The target is a bacterial RNA polymerase sigma factor of the sigma-70 family, whose members direct the polymerase to promoters. Its site is a helical surface where hydrophobic side chains lie among charged and polar ones.

The target sequence is: MNKKQLFEQFITNKDNLDQAFRFAFTYTKNQQDAEDVVSESVIKALRSIHKLKNTQYLKTWFYKIIINTALTQLEKNKKVVVTDYETLDDLQSISDDYSNISFTQMIQHLDENYRVIIVLRFFERLQIKEISQLLDLNENTVKTRLYRALELLKIDMEEVDV

We start from this 72-residue minibinder: DISEEELNKAIFSVLKALVEPLAKEKDPKKSEILYNIAEKLAKRLIKNGDREIKKMALEQLVELEKIRKKLQ

A model of the two together, with the target as the first chain:
């Protein structure tokens, strides 16, 4: 199976696409923005999949595209939100409607650095080494942030396979 | 590196592969999110594709609308 077919199979699996959406949502905190990030990331991935050298890293490679796409969108949204207080009130109302997602509610108060690591470790089931490579952090920093995130969520560390 | 024509064909392949299983998804919230992503891919093709790709993407939008109405 060639690289394009592998990516198409990966992303057309509804569970993988939904997981990509939930990951994007941790950055955007808005359903429509997360849908935009995912759709744009799929298009970017299809354009550049031929550049992927080792298909074992397909998921991590795609998630890097999601991160970069989401950060670009966040920069645009931060500029709009900062300069338009009326728009800020509207965005808060929309965010409240979409914050009914149980997972998002549990982690919504975490700082972004902790929230991303929780999602990658437990929802995407990435190993510490994979998270380290994805976020460009050393493994000890990833472990420290993971332990701190679990502590902030008041989760018993003895019940978590870290 | 790849042409826009090659890219649009790949986007359409993904779109078509998403639409069929969406009809079988029973969870309304999950279906809505996946539906909206598929719709955005179709709208991209309608905006940027040639005549043939636009026609095929429009056909997928019609199927998506049928799926959306069944989810209501």
């Amino acid at each position: 199976m060639n690289k394009k077919q592998l990516f198409e199979q990966f992303i057309t699996n509804k569970d993988n696409l939904d997981q990509a959406f939930r990951f994007a949502f941790t950055y955007t905190k808005n359903q429509q923005d997360a849908e935009d990030v995912v759709s744009e990331s799929v298009i970017k991935a299809l354009r550049s999949i031929h550049k992927l050298k080792n298909t074992q890293y397909l998921k991590t490679w795609f998630y890097k595209i999601i991160i970069n796409t989401a950060l670009t969108q966040l920069e645009k949204n931060k500029k709009v939100v900062v300069t338009d207080y009326e728009t800020l009130d509207d965005l808060q109302s929309i965010s409240d409607d979409y914050s009914n997602i149980s997972f998002t509610q549990m982690i919504q108060h975490l700082d972004e650095n902790y929230r991303v690591i929780i999602v990658l470790r437990f929802f995407e089931r990435l190993q510490i080494k994979e998270i380290s490579q994805l976020l460009d952090l050393n493994e000890n920093t990833v472990k420290t942030r993971l332990y701190r995130a679990l502590e902030l969520l008041k989760i018993d560390m003895e019940e978590v396979d870290v | 590196d790849i042409s826009e024509e090659e890219l649009n064909k790949a986007i359409f392949s993904v779109l078509k592969a998403l639409v069929e299983p969406l009809a079988k998804e029973k969870d309304p919230k999950k279906s809505e999110i996946l539906y909206n992503i598929a719709e955005k891919l179709a709208k991209r093709l309608i905006k940027n594709g040639d005549r043939e790709i636009k026609k095929m993407a429009l056909e997928q939008l019609v199927e998506l609308e049928k799926i959306r109405k069944k989810l209501q």

The binder's first helix lies against target Thr12, Ile43 and Leu46, and its second runs from around target Asp18 past Glu35 to Ile43. Each variant is compared with the parent sequence, the best design up to that point. All structures and effects here are computational predictions, untested by experiment.

We begin with L7I, L18R, E32Q and R44N, which together give a large predicted loss. In the parent, binder Leu7 rests on target Ile43, Leu46 and Arg47, and binder Leu18 on target Thr12 and Leu17. Putting a charge in that second contact may be costly, but the variant has no reliable placement from which to judge.

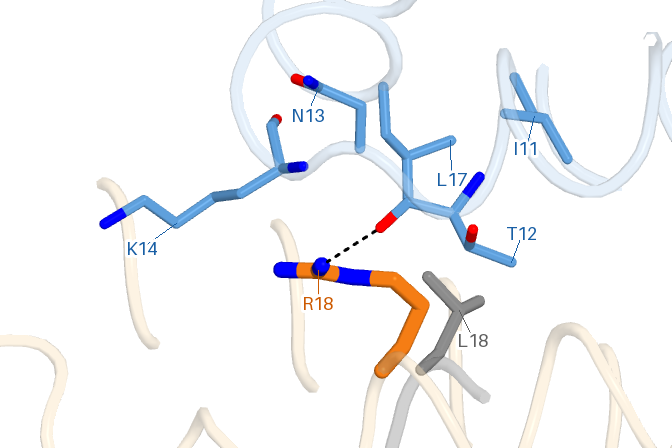
L18R near target Thr12, Lys14 and Leu17, with the old side chain in gray, the new one in orange and target residues in blue. Only one of the repeated predictions is pictured each time, with dashes for its possible hydrogen bonds; some don't hold up in repeat predictions, and the text doesn't count them.

I11Y, on its own, is predicted to weaken binding severely. Binder Ile11 sits against target Ile43 and Leu46, and with tyrosine there the complex can no longer be modelled with confidence. A bulky ring with a hydroxyl probably fits this aliphatic patch poorly.

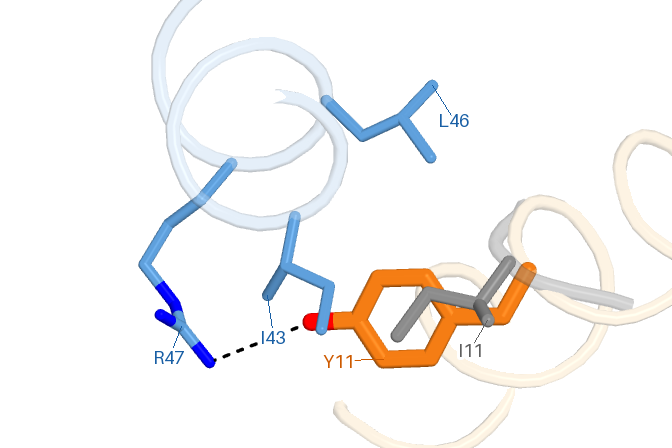
I11Y beside target Ile43, Leu46 and Arg47.

The variant with E4F, L7Y, L34R and L41M is predicted to bind much worse. Binder position 4 loses its salt bridge to target Arg47, while Tyr7 hydrogen-bonds to that arginine but leaves target Ile43. Binder Arg34 reaches the backbone of target Thr12, and Met41 trades target Ser39 for Val42. The new contacts apparently fail to repay what is lost.

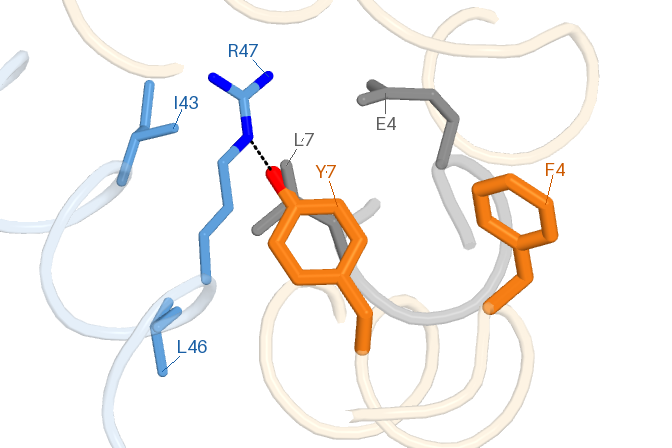
L7Y and E4F with target Ile43, Leu46 and Arg47.

Combining E4P, L7F, L18V and L41H is predicted to destabilize the complex greatly, and no dependable pose emerges. Proline removes the charge that pairs with target Arg47 and may disturb the start of the binder's helix. Three interface leucines also change, so we cannot single out a cause.

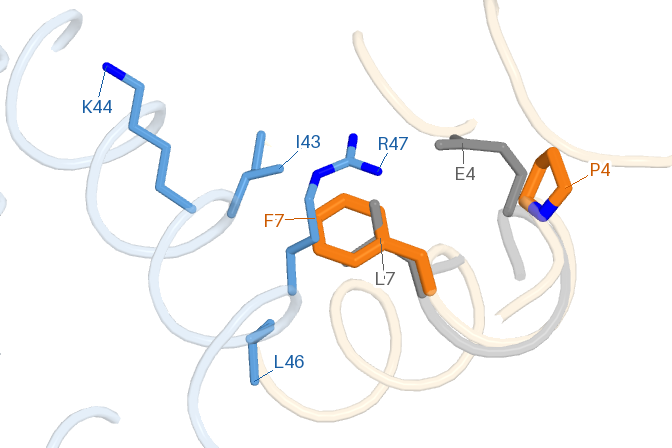
L7F and E4P, overlaid on the parent's pose, near target Ile43, Leu46 and Arg47.

For L7Y, L18Q, N36D and K40R, the result is a large predicted loss, with the binder's position uncertain. In the parent, binder Asn36 hydrogen-bonds to target Glu35, and binder Lys40 pairs with target Asp36. Aspartate at 36 could be repelled by these acids, though the two leucine substitutions may matter as much.

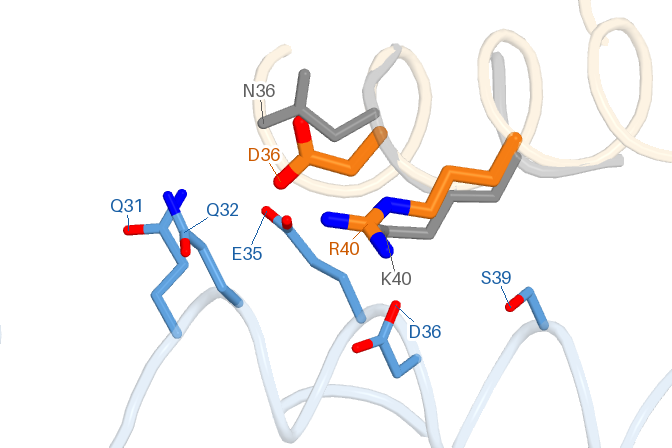
K40R and N36D, overlaid on the parent's pose, near target Glu35, Asp36 and Ser39.

Next come I2V, I33T, I37W and L41S, jointly predicted to weaken binding sharply. Binder Ile37 normally nestles among target Leu17, Glu35, Val38 and Ser39, where tryptophan may be too big. Threonine and serine offer less hydrophobic surface to target Phe21 and Ile43, respectively. Without a trustworthy pose, these remain guesses.

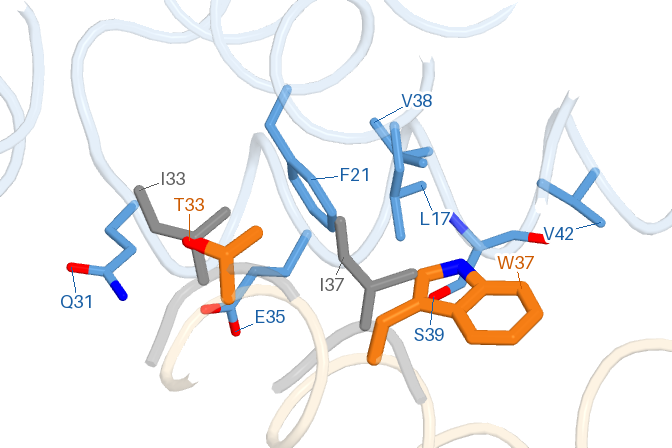
I37W and I33T among target Leu17, Phe21, Glu35, Val38 and Ser39.

With E4K, A10V, I11F and K40V, the binder is predicted to bind far worse and finds no convincing orientation. These substitutions remove the partners of target Arg47 and Asp36 and put a ring at binder position 11. That echoes I11Y, although the phenylalanine's own effect is not isolated.

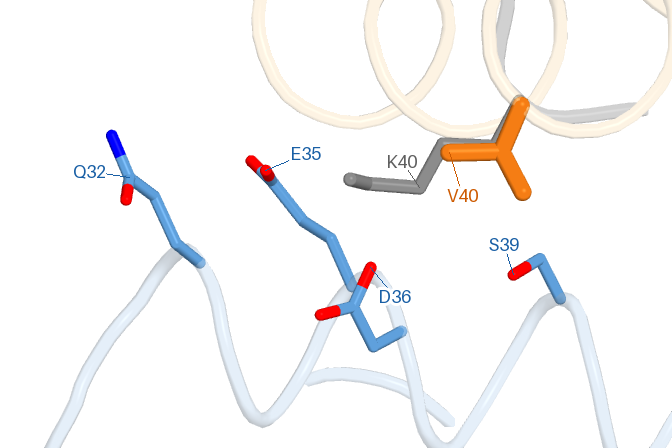
K40V, overlaid on the parent's pose, near target Glu35, Asp36 and Ser39.

V14Y leaves predicted binding about the same. Binder Val14 touches target Glu8, Ile11, Thr12 and Leu46. The tyrosine gives up Glu8 and Leu46, but reaches target Val42 and hydrogen-bonds to the backbone of target Ile11. There seems to be room for a ring here, in a roughly even exchange.

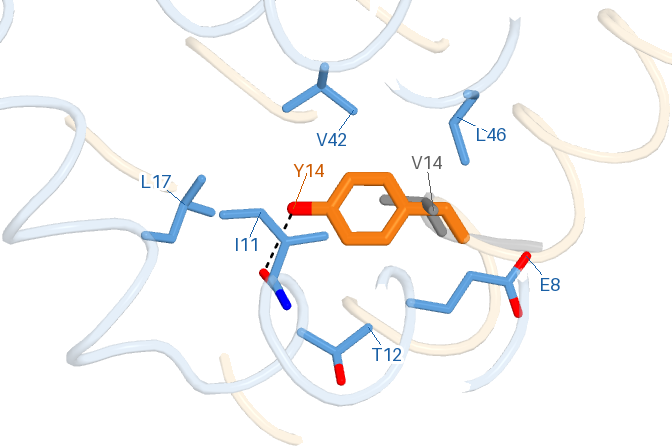
V14Y among target Glu8, Ile11, Thr12, Val42 and Leu46.

F12V brings a predicted gain and is carried into the parent sequence. Neither side chain makes a lasting contact with the target. Elsewhere, binder Lys29 gains a hydrogen bond to target Gln31, while binder Ile11 slips off target Leu46 and binder Leu18 off target Leu17. The contacts do not readily explain the gain, which may come from how the binder's own helices settle.

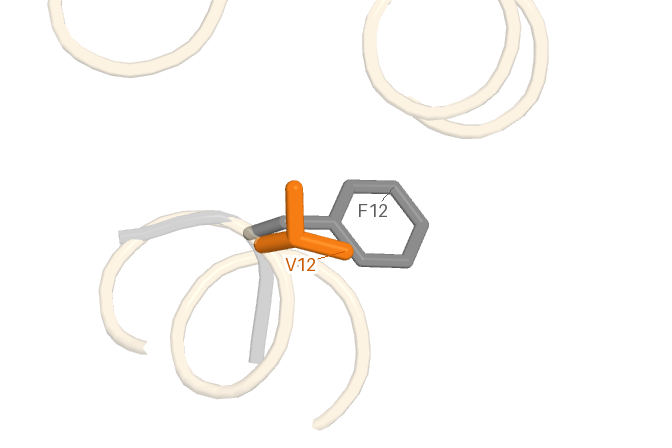
F12V, with no target residue near enough to draw.

On this new parent, E4D, K29P, N36S and L41Y are predicted to destabilize the complex markedly. Binder Asp4, Ser36 and Tyr41 keep their predecessors' partners, but Pro29 swaps the hydrogen bond with target Gln31 for contact with target Lys14. Binder Ile11 also loses target Ile43. Proline in the helix or extra bulk at 41 may shift the fit.

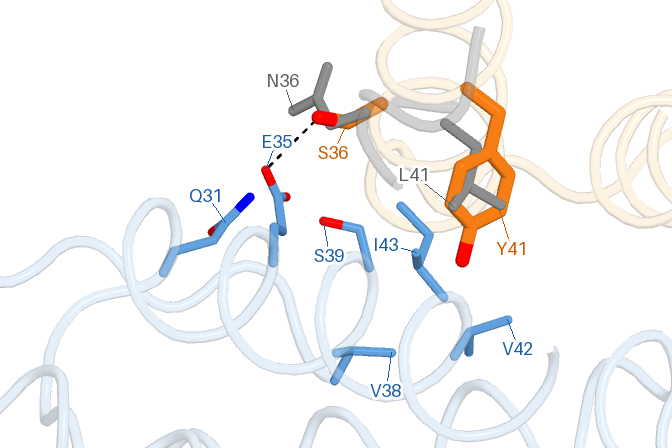
L41Y and N36S near target Glu35, Ser39, Val42 and Ile43.

A10R, I11V, K24E and E25D make little predicted difference, so the parent stays. Binder Arg10 hydrogen-bonds to the backbone of target Leu46 but approaches the like charge of target Lys4. The smaller Val11 only grazes target Ile43 and Leu46, Asp25 keeps the salt bridge to target Lys14, and Glu24 has no regular partner. Small benefits and costs may cancel.

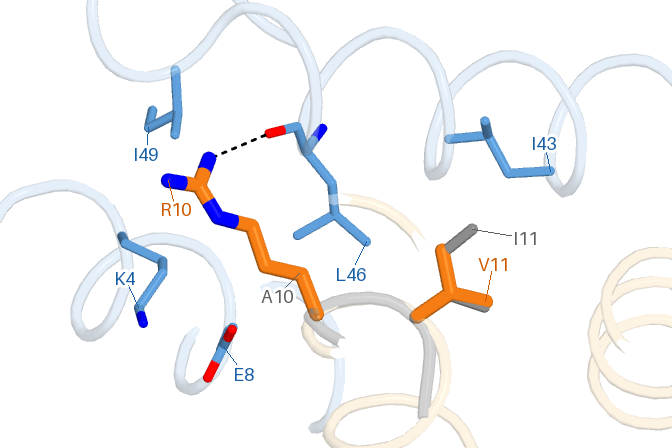
A10R and I11V near target Lys4, Ile43 and Leu46.

A large predicted loss follows from E6D, L18M, E32M and L41M. Binder positions 6 and 32 have little contact to lose, but Met18 moves from target Thr12 to Leu17, and Met41 lets go of target Ile43, as does binder Leu7. Flexible methionine may fill these spaces less well than branched leucine.

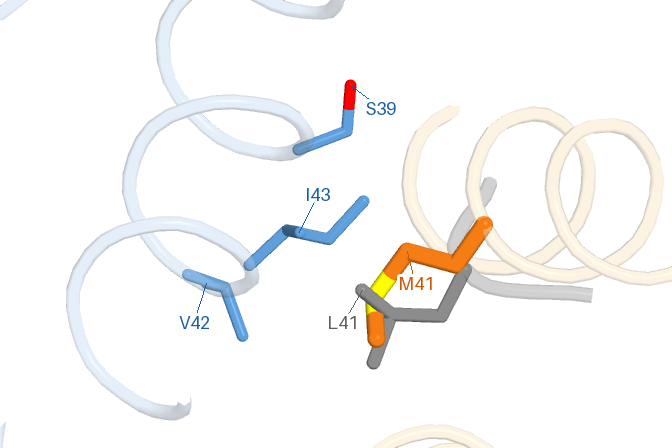
L41M beside target Ser39, Val42 and Ile43.

K30R alone is predicted to bind about as well as the parent and is not kept. Where binder Lys30 lies against target Asp18, arginine forms salt bridges with target Asp15 and Asp18 and a hydrogen bond to the backbone of target Lys14. Such polar contacts compete with water, which may be why they add so little.

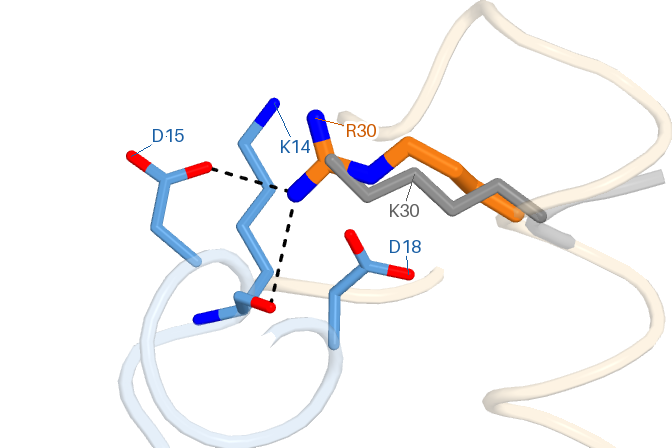
K30R with target Lys14, Asp15 and Asp18.

Together, D1E, V14N, K30D and I33M are predicted to weaken binding greatly, leaving the arrangement of the complex unresolved. Asparagine puts a small polar group where binder Val14 meets target Ile11 and Leu46, and binder Asp30 would face the acidic target Asp18. Either could contribute.

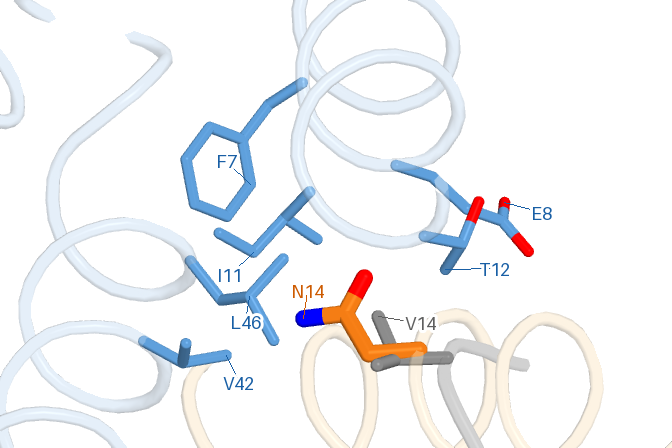
V14N, overlaid on the parent's pose, among target Glu8, Ile11, Thr12 and Leu46.

The combination K30R, S31A, L34F and R44H is predicted to strengthen binding, and it becomes the parent sequence. Binder Arg30 pairs with target Asp15 and Asp18, and Phe34 extends the leucine's contact with target Leu17 to Lys14 and Asp18. Binder His44 stays on target Ile43 while removing a positive charge near target Arg47. Binder Ala31 has no steady partner but may favor the helix. Since K30R alone is neutral, the gain probably needs one or more of the others.

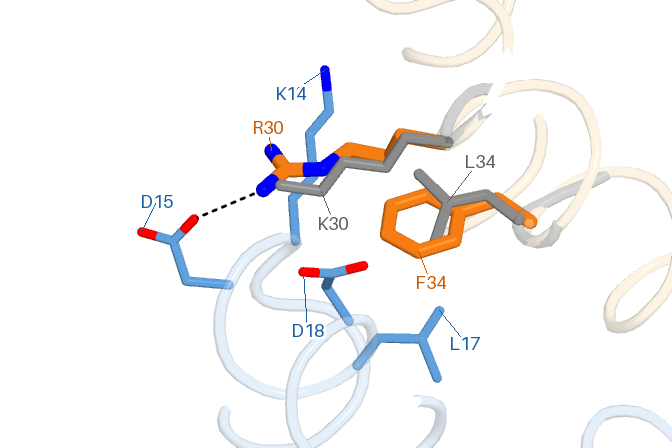
K30R and L34F against target Lys14, Asp15, Leu17 and Asp18.

With A17K, predicted binding is essentially unchanged, and the alanine is retained. The lysine keeps the contact with target Thr12 and adds a salt bridge to target Glu8, perhaps too exposed to count for much.

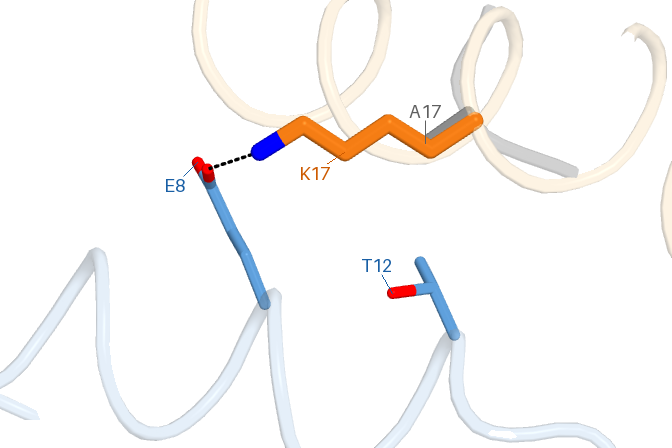
A17K near target Glu8 and Thr12.

The best design overall carries F12V, K30R, S31A, L34F and R44H. It has a confidently modelled interface and is predicted to bind far better than the starting design.

Its sequence is: DISEEELNKAIVSVLKALVEPLAKEKDPKRAEIFYNIAEKLAKHLIKNGDREIKKMALEQLVELEKIRKKLQ

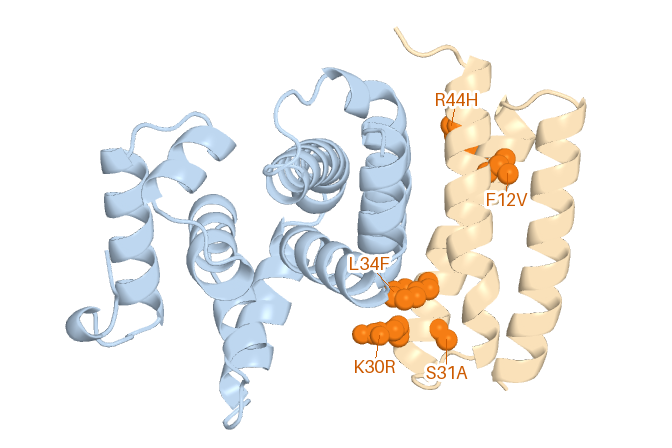
The whole final complex, with the target pale blue, the binder pale orange and side chains that differ from the start as orange spheres.

So what does this target want? The predictions favor a hydrophobic, mostly aliphatic center. Binder Leu7, Ala10, Ile11, Val14 and Leu41 cover the patch around target Ile43 and Leu46, while binder Leu18, Phe34 and Ile37 gather around target Leu17, and binder Ile33 meets target Phe21. Every variant altering binder Leu7, Leu18 or Leu41 shows a large predicted loss, though always alongside other substitutions. Rings depend on position: tyrosine is disfavored at binder position 11 and tolerated at 14, and phenylalanine at 34 belongs to a predicted gain. Away from the interface, valine is preferred to phenylalanine at 12.

Around that center, the favored designs match the target's charges. They have acids at binder positions 4 and 25 for target Arg47 and Lys14, bases at 30 and 40 for target Asp15, Asp18 and Asp36, and a neutral hydrogen-bonding group at 36 for target Glu35. Extra salt bridges alone bring no clear predicted benefit. Above all, the predictions argue against bulk at binder position 11 and, more tentatively, against polar replacements in the center, prolines in the contacting helices, and acids facing the target's acids.